# Fitting a minibinder to a helical face of an A/B barrel protein

How does a small protein grip a surface where greasy and charged groups lie side by side? The helical site on this target, a stress-response A/B barrel domain-containing protein from Subtercola, mixes phenylalanine, leucine and proline with serines, glutamines and charged residues. Covering nonpolar groups releases ordered water, but covering polar ones is costly unless the binder supplies new partners.

Target sequence: MIRHVVTFTLADPSPEKRAEQALFVASQLRSLVGVVHEIIALDVVTDVNATPGNAHVALISDYEDQAALDRYQVHPDHVRVSSSIKPFFAARAAIDFEV

Starting binder, 72 residues: RSEREEEEFLKELMDRFYERMDKLVEEGKSPEETKKLIEEFIRKNVPPRWKEMWMKMLNYLIEELKEALAAQ

Co-folded model of the target and the binder:
């Protein structure tokens, strides 16, 4: 099983605007559950400390194998969600590993 | 409004946003016309505190649409 972890750093300098954007990002990512059937599990979390250098949002999701993760990445609904949230990010980092 | 209730509201609003955008594209509207009509949707339906965020999202999506059409 492959675990896909993505962290997002939001670009807006306002903590209040970042909180609104984080809520929007979470709503969009969670909307993929039940639509993209390759998703075994999906959690979205928000950083609690606001520590400089921390990311603001993280996606934690599971797929059966690399082929399932690859189908998720190109799934039309995932592509649409990715496009809708992308303008708010200053940075994105990802790691994929076996669990 | 709780965070969960706001999340549900945003999801429903986003579904309506895409439904409207998809219809305009199916009708053959240009990216420029689609942008203007969706800007009106945002003004009428998106709460004031989120309008700037949704306008930024729309601008990005319209630029992607223009790129996709140019690649055909």
């Amino acid at each position: 099983m492959i675990r896909h972890v993505v962290t997002f750093t939001l670009a807006d300098p306002s903590p209040e605007k970042r909180a609104e954007q984080a809520l929007f990002v979470a709503s969009q990512l969670r909307s993929l559950v039940g639509v993209v059937h390759e998703i075994i599990a999906l959690d979205v979390v928000t950083d609690v400390n606001a520590t400089p250098g921390n990311a603001h949002v993280a996606l934690i999701s599971d797929y059966e194998d690399q082929a399932a993760l690859d189908r998720y990445q190109v799934h039309p609904d995932h592509v649409r969600v990715s496009s809708s949230i992308k303008p708010f990010f200053a940075a994105r980092a990802a790691i994929d590993f076996e669990v | 409004r709780s965070e969960r209730e706001e999340e549900e509201f945003l999801k429903e609003l986003m579904d309506r946003f895409y439904e409207r955008m998809d219809k305009l594209v199916e009708e053959g509207k240009s990216p420029e016309e689609t942008k203007k009509l969706i800007e009106e949707f945002i003004r009428k339906n998106v709460p004031p505190r989120w309008k700037e965020m949704w306008m930024k999202m729309l601008n990005y999506l319209i630029e992607e649409l223009k790129e996709a059409l140019a690649a055909q």

Nothing here is measured in a lab; every structure and every effect comes from computation. The binder meets the target with its first and third helices. Each design makes one change to the template, the best binder so far, and is compared with it.

## 1. Tyr60 to Gly

Problem: Is predicted binding up, down or flat after changing Tyr60 to Gly?

Solution: Down. On the binder's third helix, Tyr60 lies against target Ser83, Lys86 and Pro87, whereas glycine only grazes Ser83 and Pro87. Other contacts shift, with binder Glu7 slipping off target Ser27 and Arg30. Losing the ring's broad surface probably hurts, and glycine also tends to loosen helices.

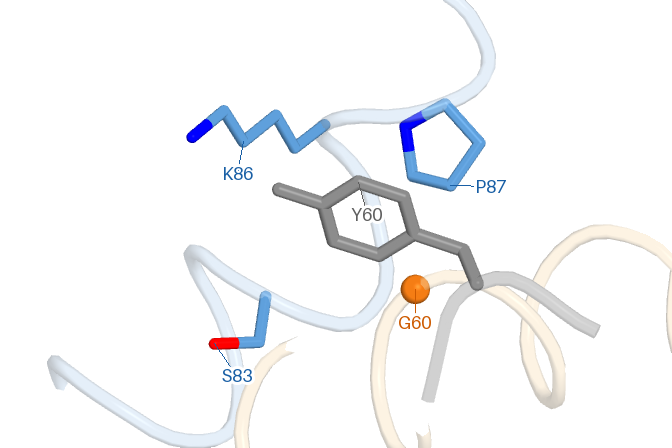
Tyr60 to Gly beside target Ser83, Lys86 and Pro87, with the old side chain gray, the new one orange and target residues blue. The close-ups each come from a single predicted structure, whose polar contacts are dashed; the description keeps to bonds found in a majority of the models.

## 2. Met53 to Tyr

Problem: Evaluate Met53 to Tyr: is the predicted binder better, worse or equivalent?

Solution: Much worse. Met53, on the third helix, nestles among target Gln21, Phe24 and Phe88. With tyrosine, no reliable bound arrangement emerges, so there are no new contacts to read. A rigid ring may not fit where a flexible chain does.

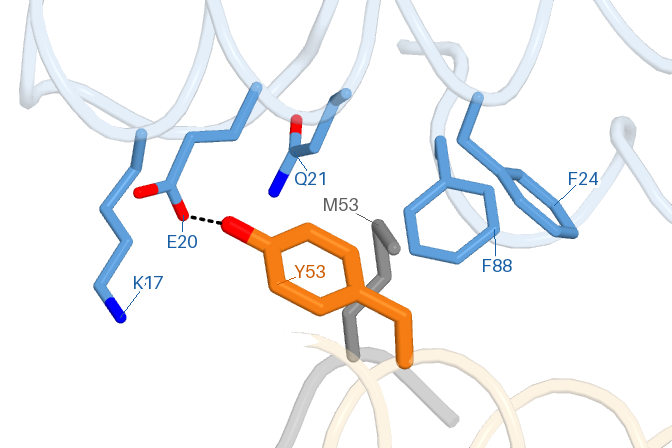
Met53 to Tyr, with target Gln21, Phe24 and Phe88.

## 3. Lys56 to Met

Problem: Does changing Lys56 to Met improve the predicted affinity?

Solution: No, it holds steady. Lys56, a turn further along the third helix, rests on target Pro87 and Phe88, while methionine keeps only Phe88. The lysine seems to touch through its hydrocarbon stem, with little need for its charge.

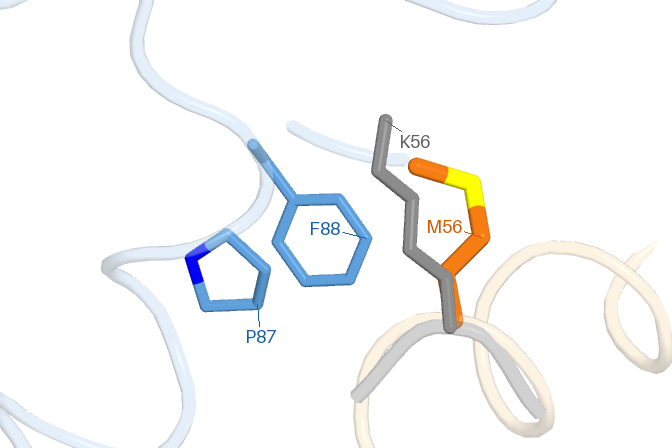
Lys56 to Met, with target Pro87 and Phe88.

## 4. Met14 to Ile

Problem: Would Met14 to Ile be a step backward in predicted binding?

Solution: Yes, it worsens. From the first helix, Met14 reaches target Phe24 and Gln28. Isoleucine touches Ser27 and Gln28 but misses Phe24, and binder Lys11 leaves target Ser31. Binder Tyr18 trades its hydrogen bond to the backbone of target Arg80 for bonds to Gln28 and Ser84. The shorter, branched side chain probably suits this space less well.

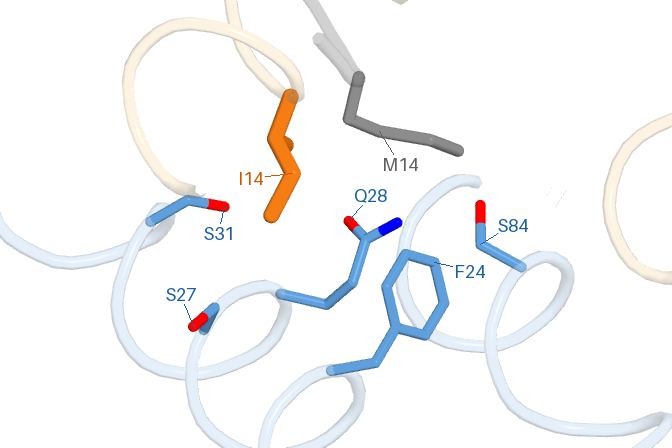
Met14 to Ile, with target Phe24, Ser27 and Gln28.

## 5. Lys56 to Phe

Problem: Is the target predicted to be held less tightly after Lys56 to Phe?

Solution: No, about equally tightly. Phenylalanine covers target Pro87 and Phe88 just as lysine does. Binder Arg49 gains a salt bridge to target Glu20, while binder Tyr60 loses touch with target Ser83. An aromatic ring here brings no evident advantage.

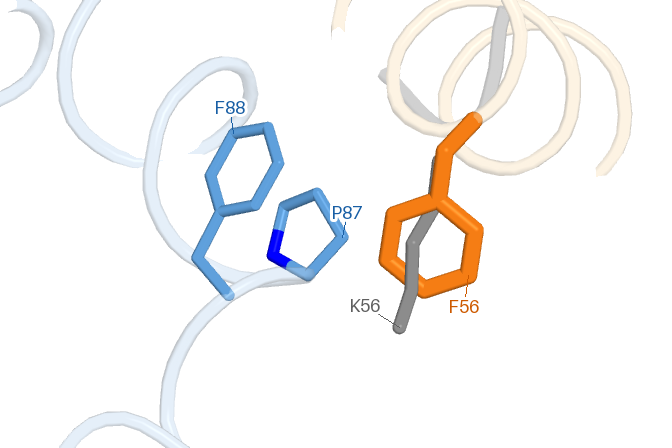
Lys56 to Phe, with target Pro87 and Phe88.

## 6. Met57 to Ala

Problem: Up, down or flat: where does predicted binding go after Met57 to Ala?

Solution: Flat. Met57, on the third helix, contacts target Phe24, Ser84 and Phe88, and alanine still touches the first two. The first helix adjusts, with binder Leu10 and Met14 meeting target Ser27 and Met14 leaving Phe24. Position 57 may sit close enough for a methyl group to suffice.

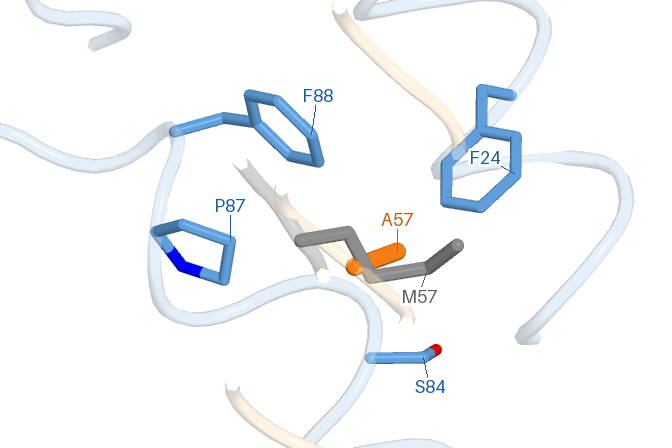
Met57 to Ala, with target Phe24, Ser84 and Phe88.

## 7. Met53 to Phe

Problem: Does Met53 to Phe give a better, worse or equivalent predicted binder?

Solution: A far worse one. Methionine's fit against target Gln21, Phe24 and Phe88 gives way to a complex that cannot be modelled with confidence. Phenylalanine lacks tyrosine's hydroxyl yet fares similarly, which points to the ring's bulk or shape.

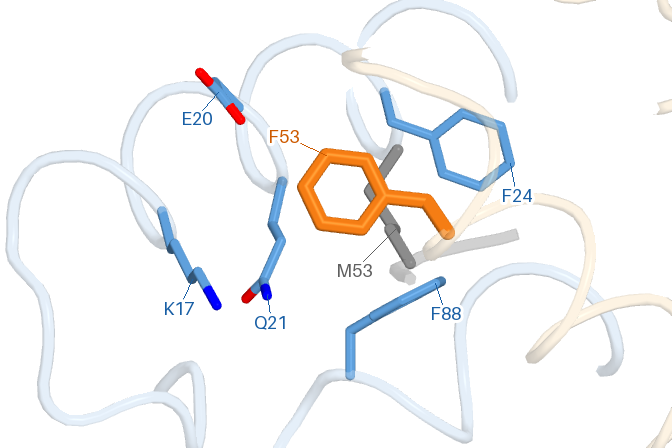
Met53 to Phe, with target Gln21, Phe24 and Phe88.

## 8. Glu7 to Ala

Problem: Could you tell me whether Glu7 to Ala improves the computed affinity?

Solution: No, it drops sharply. Glu7, on the first helix, lies against target Ser27 and Arg30 and forms a salt bridge with the arginine. Alanine offers neither the charge nor the reach, and the binder's placement becomes uncertain. The charge pair plausibly anchors this end of the helix.

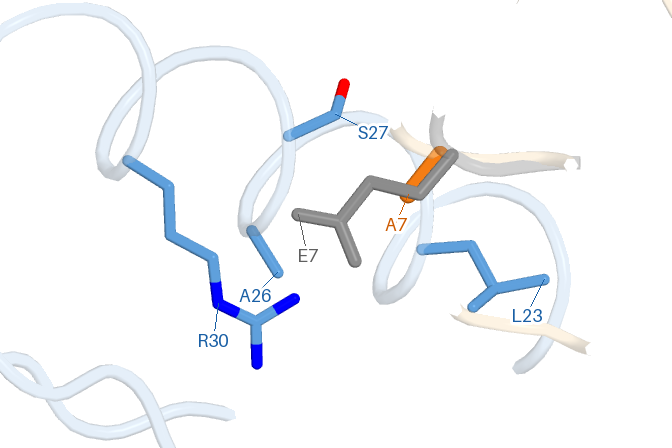
Glu7 to Ala, with target Ser27 and Arg30.

## 9. Leu61 to Asn

Problem: Is Leu61 to Asn predicted to set the binder back?

Solution: Yes, a long way. Leu61, on the third helix, sits against target Ser83, which asparagine scarcely reaches. Binder Tyr60 also loses Ser83, and binder Glu7 no longer nestles against target Arg30. These losses seem small for the effect, so leucine may also support the binder's own fold.

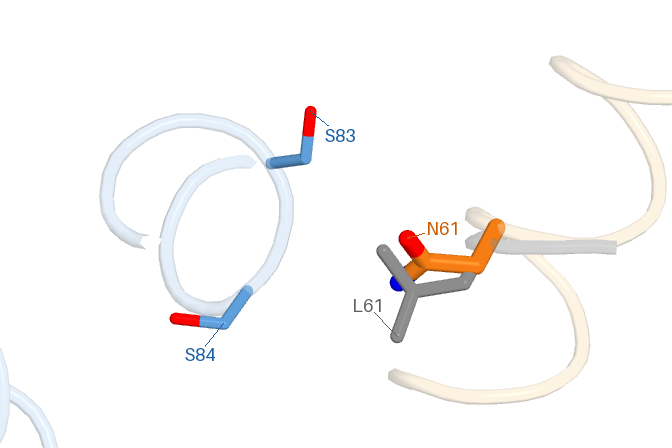
Leu61 to Asn, with target Ser83 and Ser84.

## 10. Lys56 to Gln

Problem: Will the modelled grip on the target loosen after Lys56 to Gln?

Solution: No, it stays about as tight. Glutamine keeps target Phe88 and gives up Pro87, while binder Trp50 picks up target Leu23. Charged, nonpolar, aromatic and neutral polar side chains all perform alike here, suggesting a permissive position.

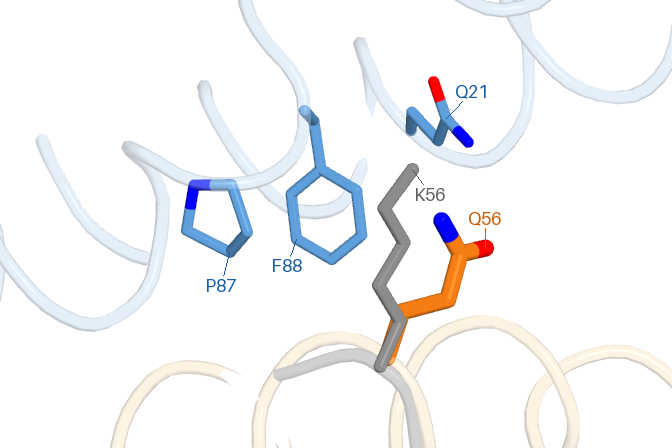
Lys56 to Gln, with target Pro87 and Phe88.

## 11. Tyr60 to Trp

Problem: After Tyr60 to Trp, is computed binding up, down or flat?

Solution: Flat. Tryptophan retains target Lys86 and Pro87 but not Ser83, and binder Glu7 adds contact with target Leu23. Set beside the glycine result, this suggests that a broad ring over Lys86 and Pro87 matters more than tyrosine's hydroxyl.

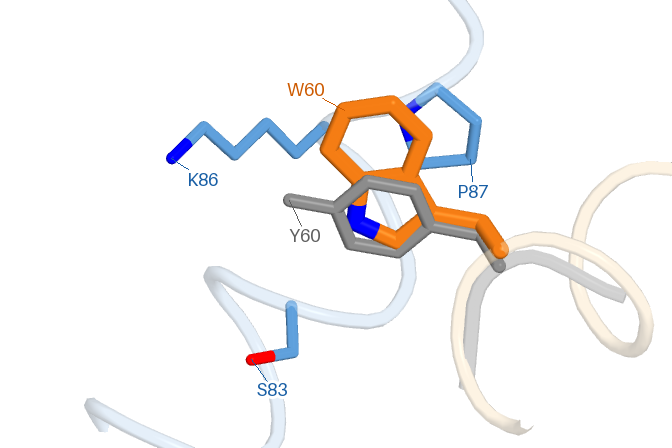
Tyr60 to Trp, with target Ser83, Lys86 and Pro87.

## 12. Leu61 to Glu

Problem: Evaluate Leu61 to Glu: better, worse or equivalent in the prediction?

Solution: Much worse. Leucine rests on target Ser83, but the glutamate design finds no dependable docking position. Glutamate forms helices readily, so helix preference alone cannot explain both this and the asparagine result. More likely, the position needs a nonpolar side chain.

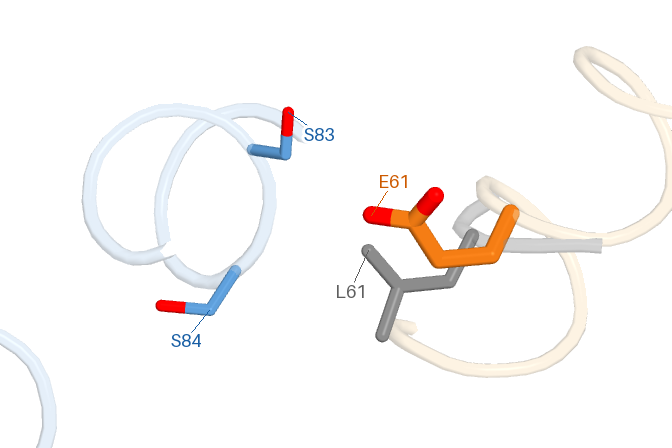
Leu61 to Glu, with target Ser83 and Ser84.

## 13. Leu10 to Met

Problem: Does Leu10 to Met raise the predicted affinity?

Solution: Yes, it improves. Both side chains reach from the first helix to target Leu23 and Phe24, so the differences lie around them. Binder Glu7 gains a backbone hydrogen bond with target Ser27, binder Tyr18 bonds to target Ser84, and binder Arg49 pairs with target Glu20. Binder Glu6 and Trp54 lose target Leu23 and Phe24, respectively. Flexible methionine may let the helices settle more favorably. This design becomes the template.

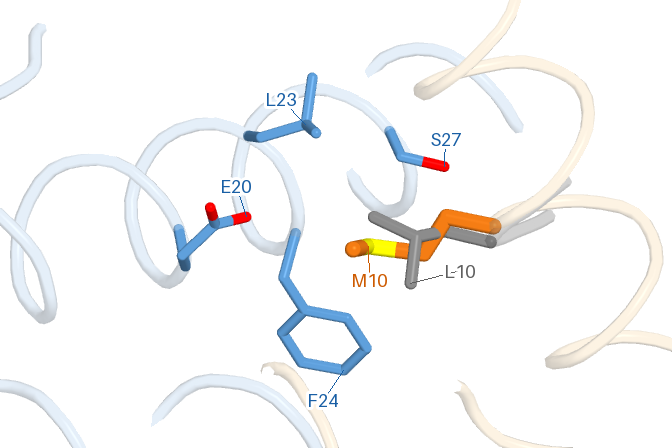
Leu10 to Met, with target Leu23, Phe24 and Ser27.

## 14. Glu64 to Gln

Problem: Would Glu64 to Gln be a step backward for modelled binding?

Solution: No, more like standing still. Glu64, late in the third helix, hydrogen-bonds to target Ser83, whereas glutamine makes no lasting contact. A bond at the rim competes with water, which may be why it is dispensable.

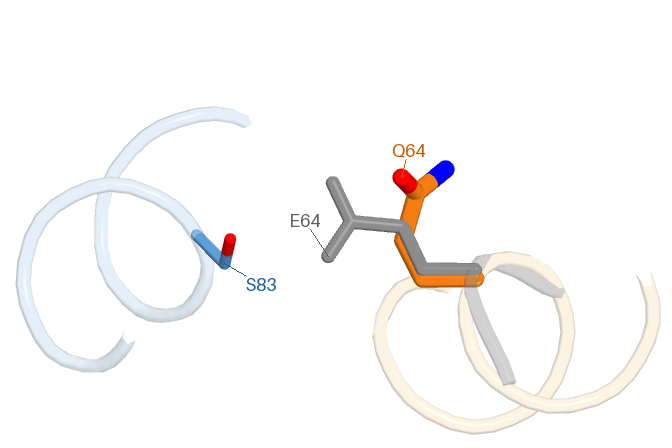
Glu64 to Gln, with target Ser83.

## 15. Met53 to Thr

Problem: Is the target expected to be bound less tightly after Met53 to Thr?

Solution: Yes, less tightly. In this template, Met53 touches target Glu20, Gln21, Phe24 and Phe88, and threonine keeps just the phenylalanines. Binder Trp50 and Trp54 meet target Phe24, while binder Met10 loses it and Leu23. Threonine probably underfills a space that the rings overcrowd.

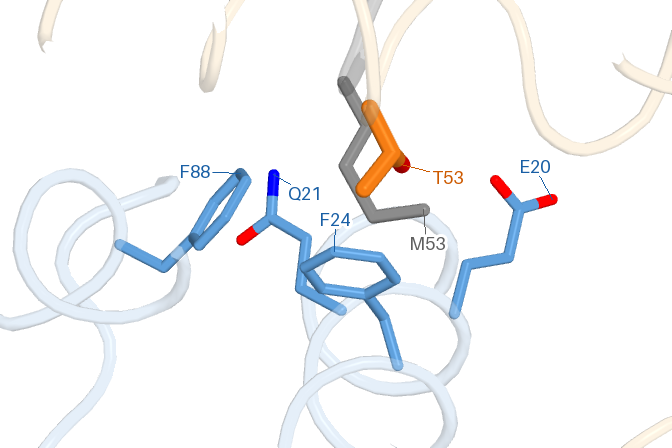
Met53 to Thr, with target Glu20, Gln21, Phe24 and Phe88.

## 16. Tyr60 to Arg

Problem: Does Tyr60 to Arg send predicted binding up, send it down or leave it flat?

Solution: Down. Arginine keeps target Pro87 but loses tyrosine's snug fit with Ser83 and Lys86, instead placing a positive charge near that lysine. Binder Glu7 also loses its backbone bond with target Ser27. Repulsion and the missing ring probably both contribute.

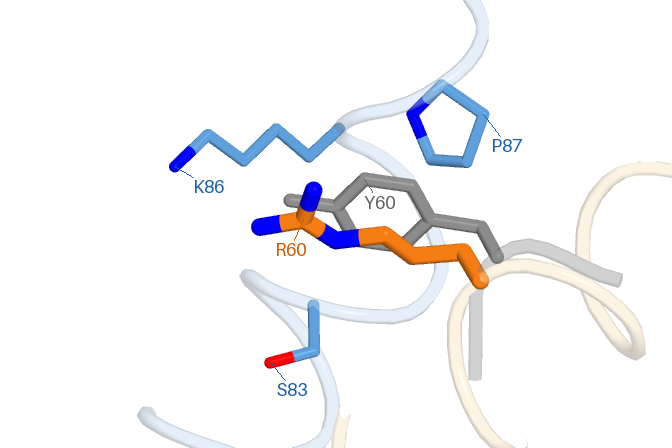
Tyr60 to Arg, with target Ser83, Lys86 and Pro87.

## 17. Met10 to Phe

Problem: Evaluate Met10 to Phe: is the modelled binder better, worse or equivalent?

Solution: Worse. Phenylalanine keeps target Leu23 and Phe24 and adds Ser27. However, hydrogen bonds from binder Glu7, Tyr18 and Trp50 to target Ser27, Ser84 and Glu20, respectively, disappear. Like leucine, the ring may be less able than methionine to accommodate the surrounding polar contacts.

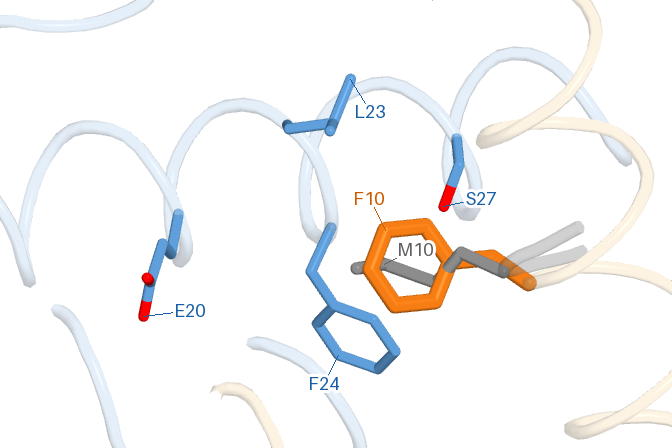
Met10 to Phe, with target Leu23, Phe24 and Ser27.

## 18. Trp54 to Phe

Problem: Can you say whether Trp54 to Phe improves the expected affinity?

Solution: Yes, it does. Neither the template's tryptophan nor the new phenylalanine, on the third helix, touches the target consistently. Binder Lys11 gains a backbone hydrogen bond with target Ser27, and binder Met10 leaves target Leu23. The contacts do not clearly explain the gain, though a smaller ring might ease packing within the binder. This design, carrying Met10 and Phe54, becomes the template.

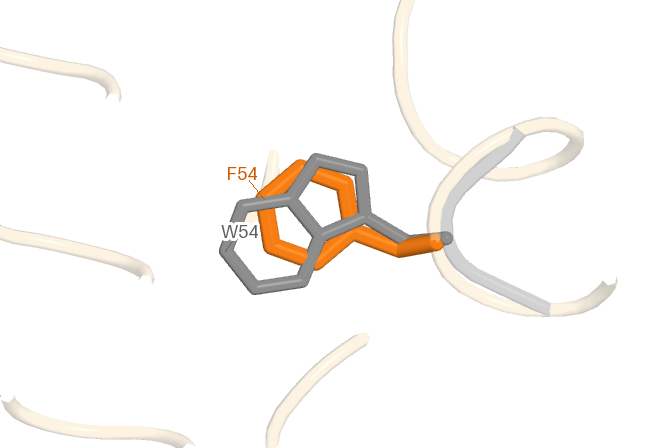
Trp54 to Phe, with no target residue near enough to be drawn.

## 19. Tyr60 to Gly

Problem: On the present template, would Tyr60 to Gly be a predicted step backward?

Solution: Yes, a large one. Tyrosine's cover of target Ser83, Lys86 and Pro87 again shrinks to a faint brush with Ser83 and Pro87. Binder Leu61 gains contact with target Arg80 and Ser84, but binder Glu7 and Met10 lose interactions with target Ser27. The ring may help position the whole binder, since its removal disturbs the first helix too.

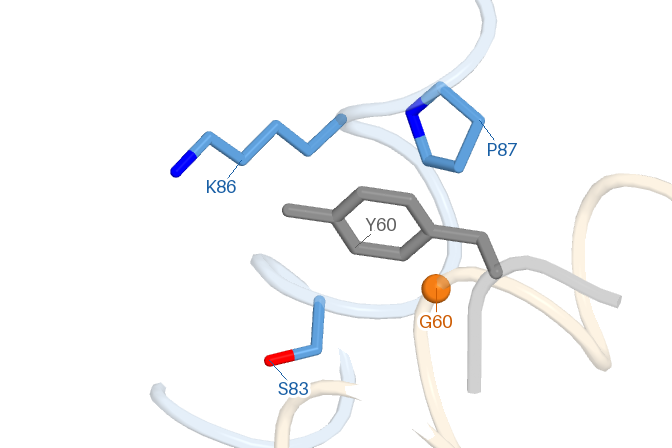
Tyr60 to Gly, with target Ser83, Lys86 and Pro87.

## The resulting binder

The best overall is design 18, combining Leu10 to Met with Trp54 to Phe. It is predicted to bind far better than the starting binder, and its interface is modelled with confidence.

Final sequence: RSEREEEEFMKELMDRFYERMDKLVEEGKSPEETKKLIEEFIRKNVPPRWKEMFMKMLNYLIEELKEALAAQ

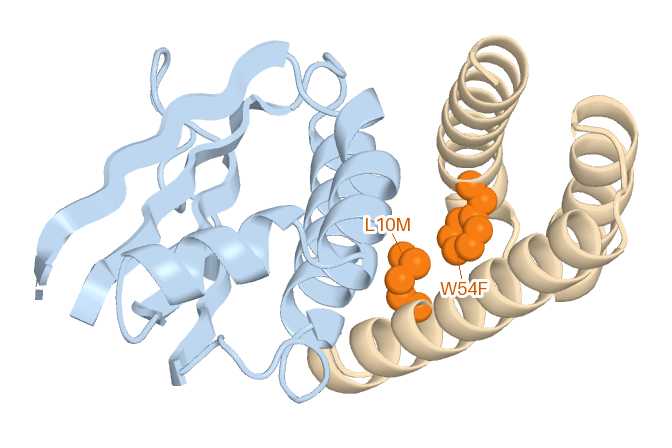
The whole final complex, with the target pale blue, the binder pale orange and the side chains that differ from the start as orange spheres.

## What this target wants

The predictions favor flexible nonpolar side chains around target Phe24 and Phe88. Methionine is the best residue tried at binder positions 10, 14 and 53. Rings fare especially badly at 53, as does threonine to a lesser degree; phenylalanine at 10 and isoleucine at 14 are also disfavored. Just off the interface, position 54 prefers phenylalanine to tryptophan.

Toward the ends of the site, the predictions favor Glu7 opposite target Arg30, an aromatic residue at 60 over target Lys86 and Pro87, and nonpolar Leu61 beside target Ser83. They argue against alanine at 7, glycine or arginine at 60, and asparagine or glutamate at 61.

Binder positions 56, 57 and 64 tolerate the changes tried. Binder Tyr18 hydrogen-bonds to target Gln28 and Ser84, and binder Asp22 and Glu52 pair with target Arg80 and Lys17, but their importance is untested. Overall, the modelled target prefers a pliable nonpolar center, flanked by a matched charge at one end and an aromatic ring at the other.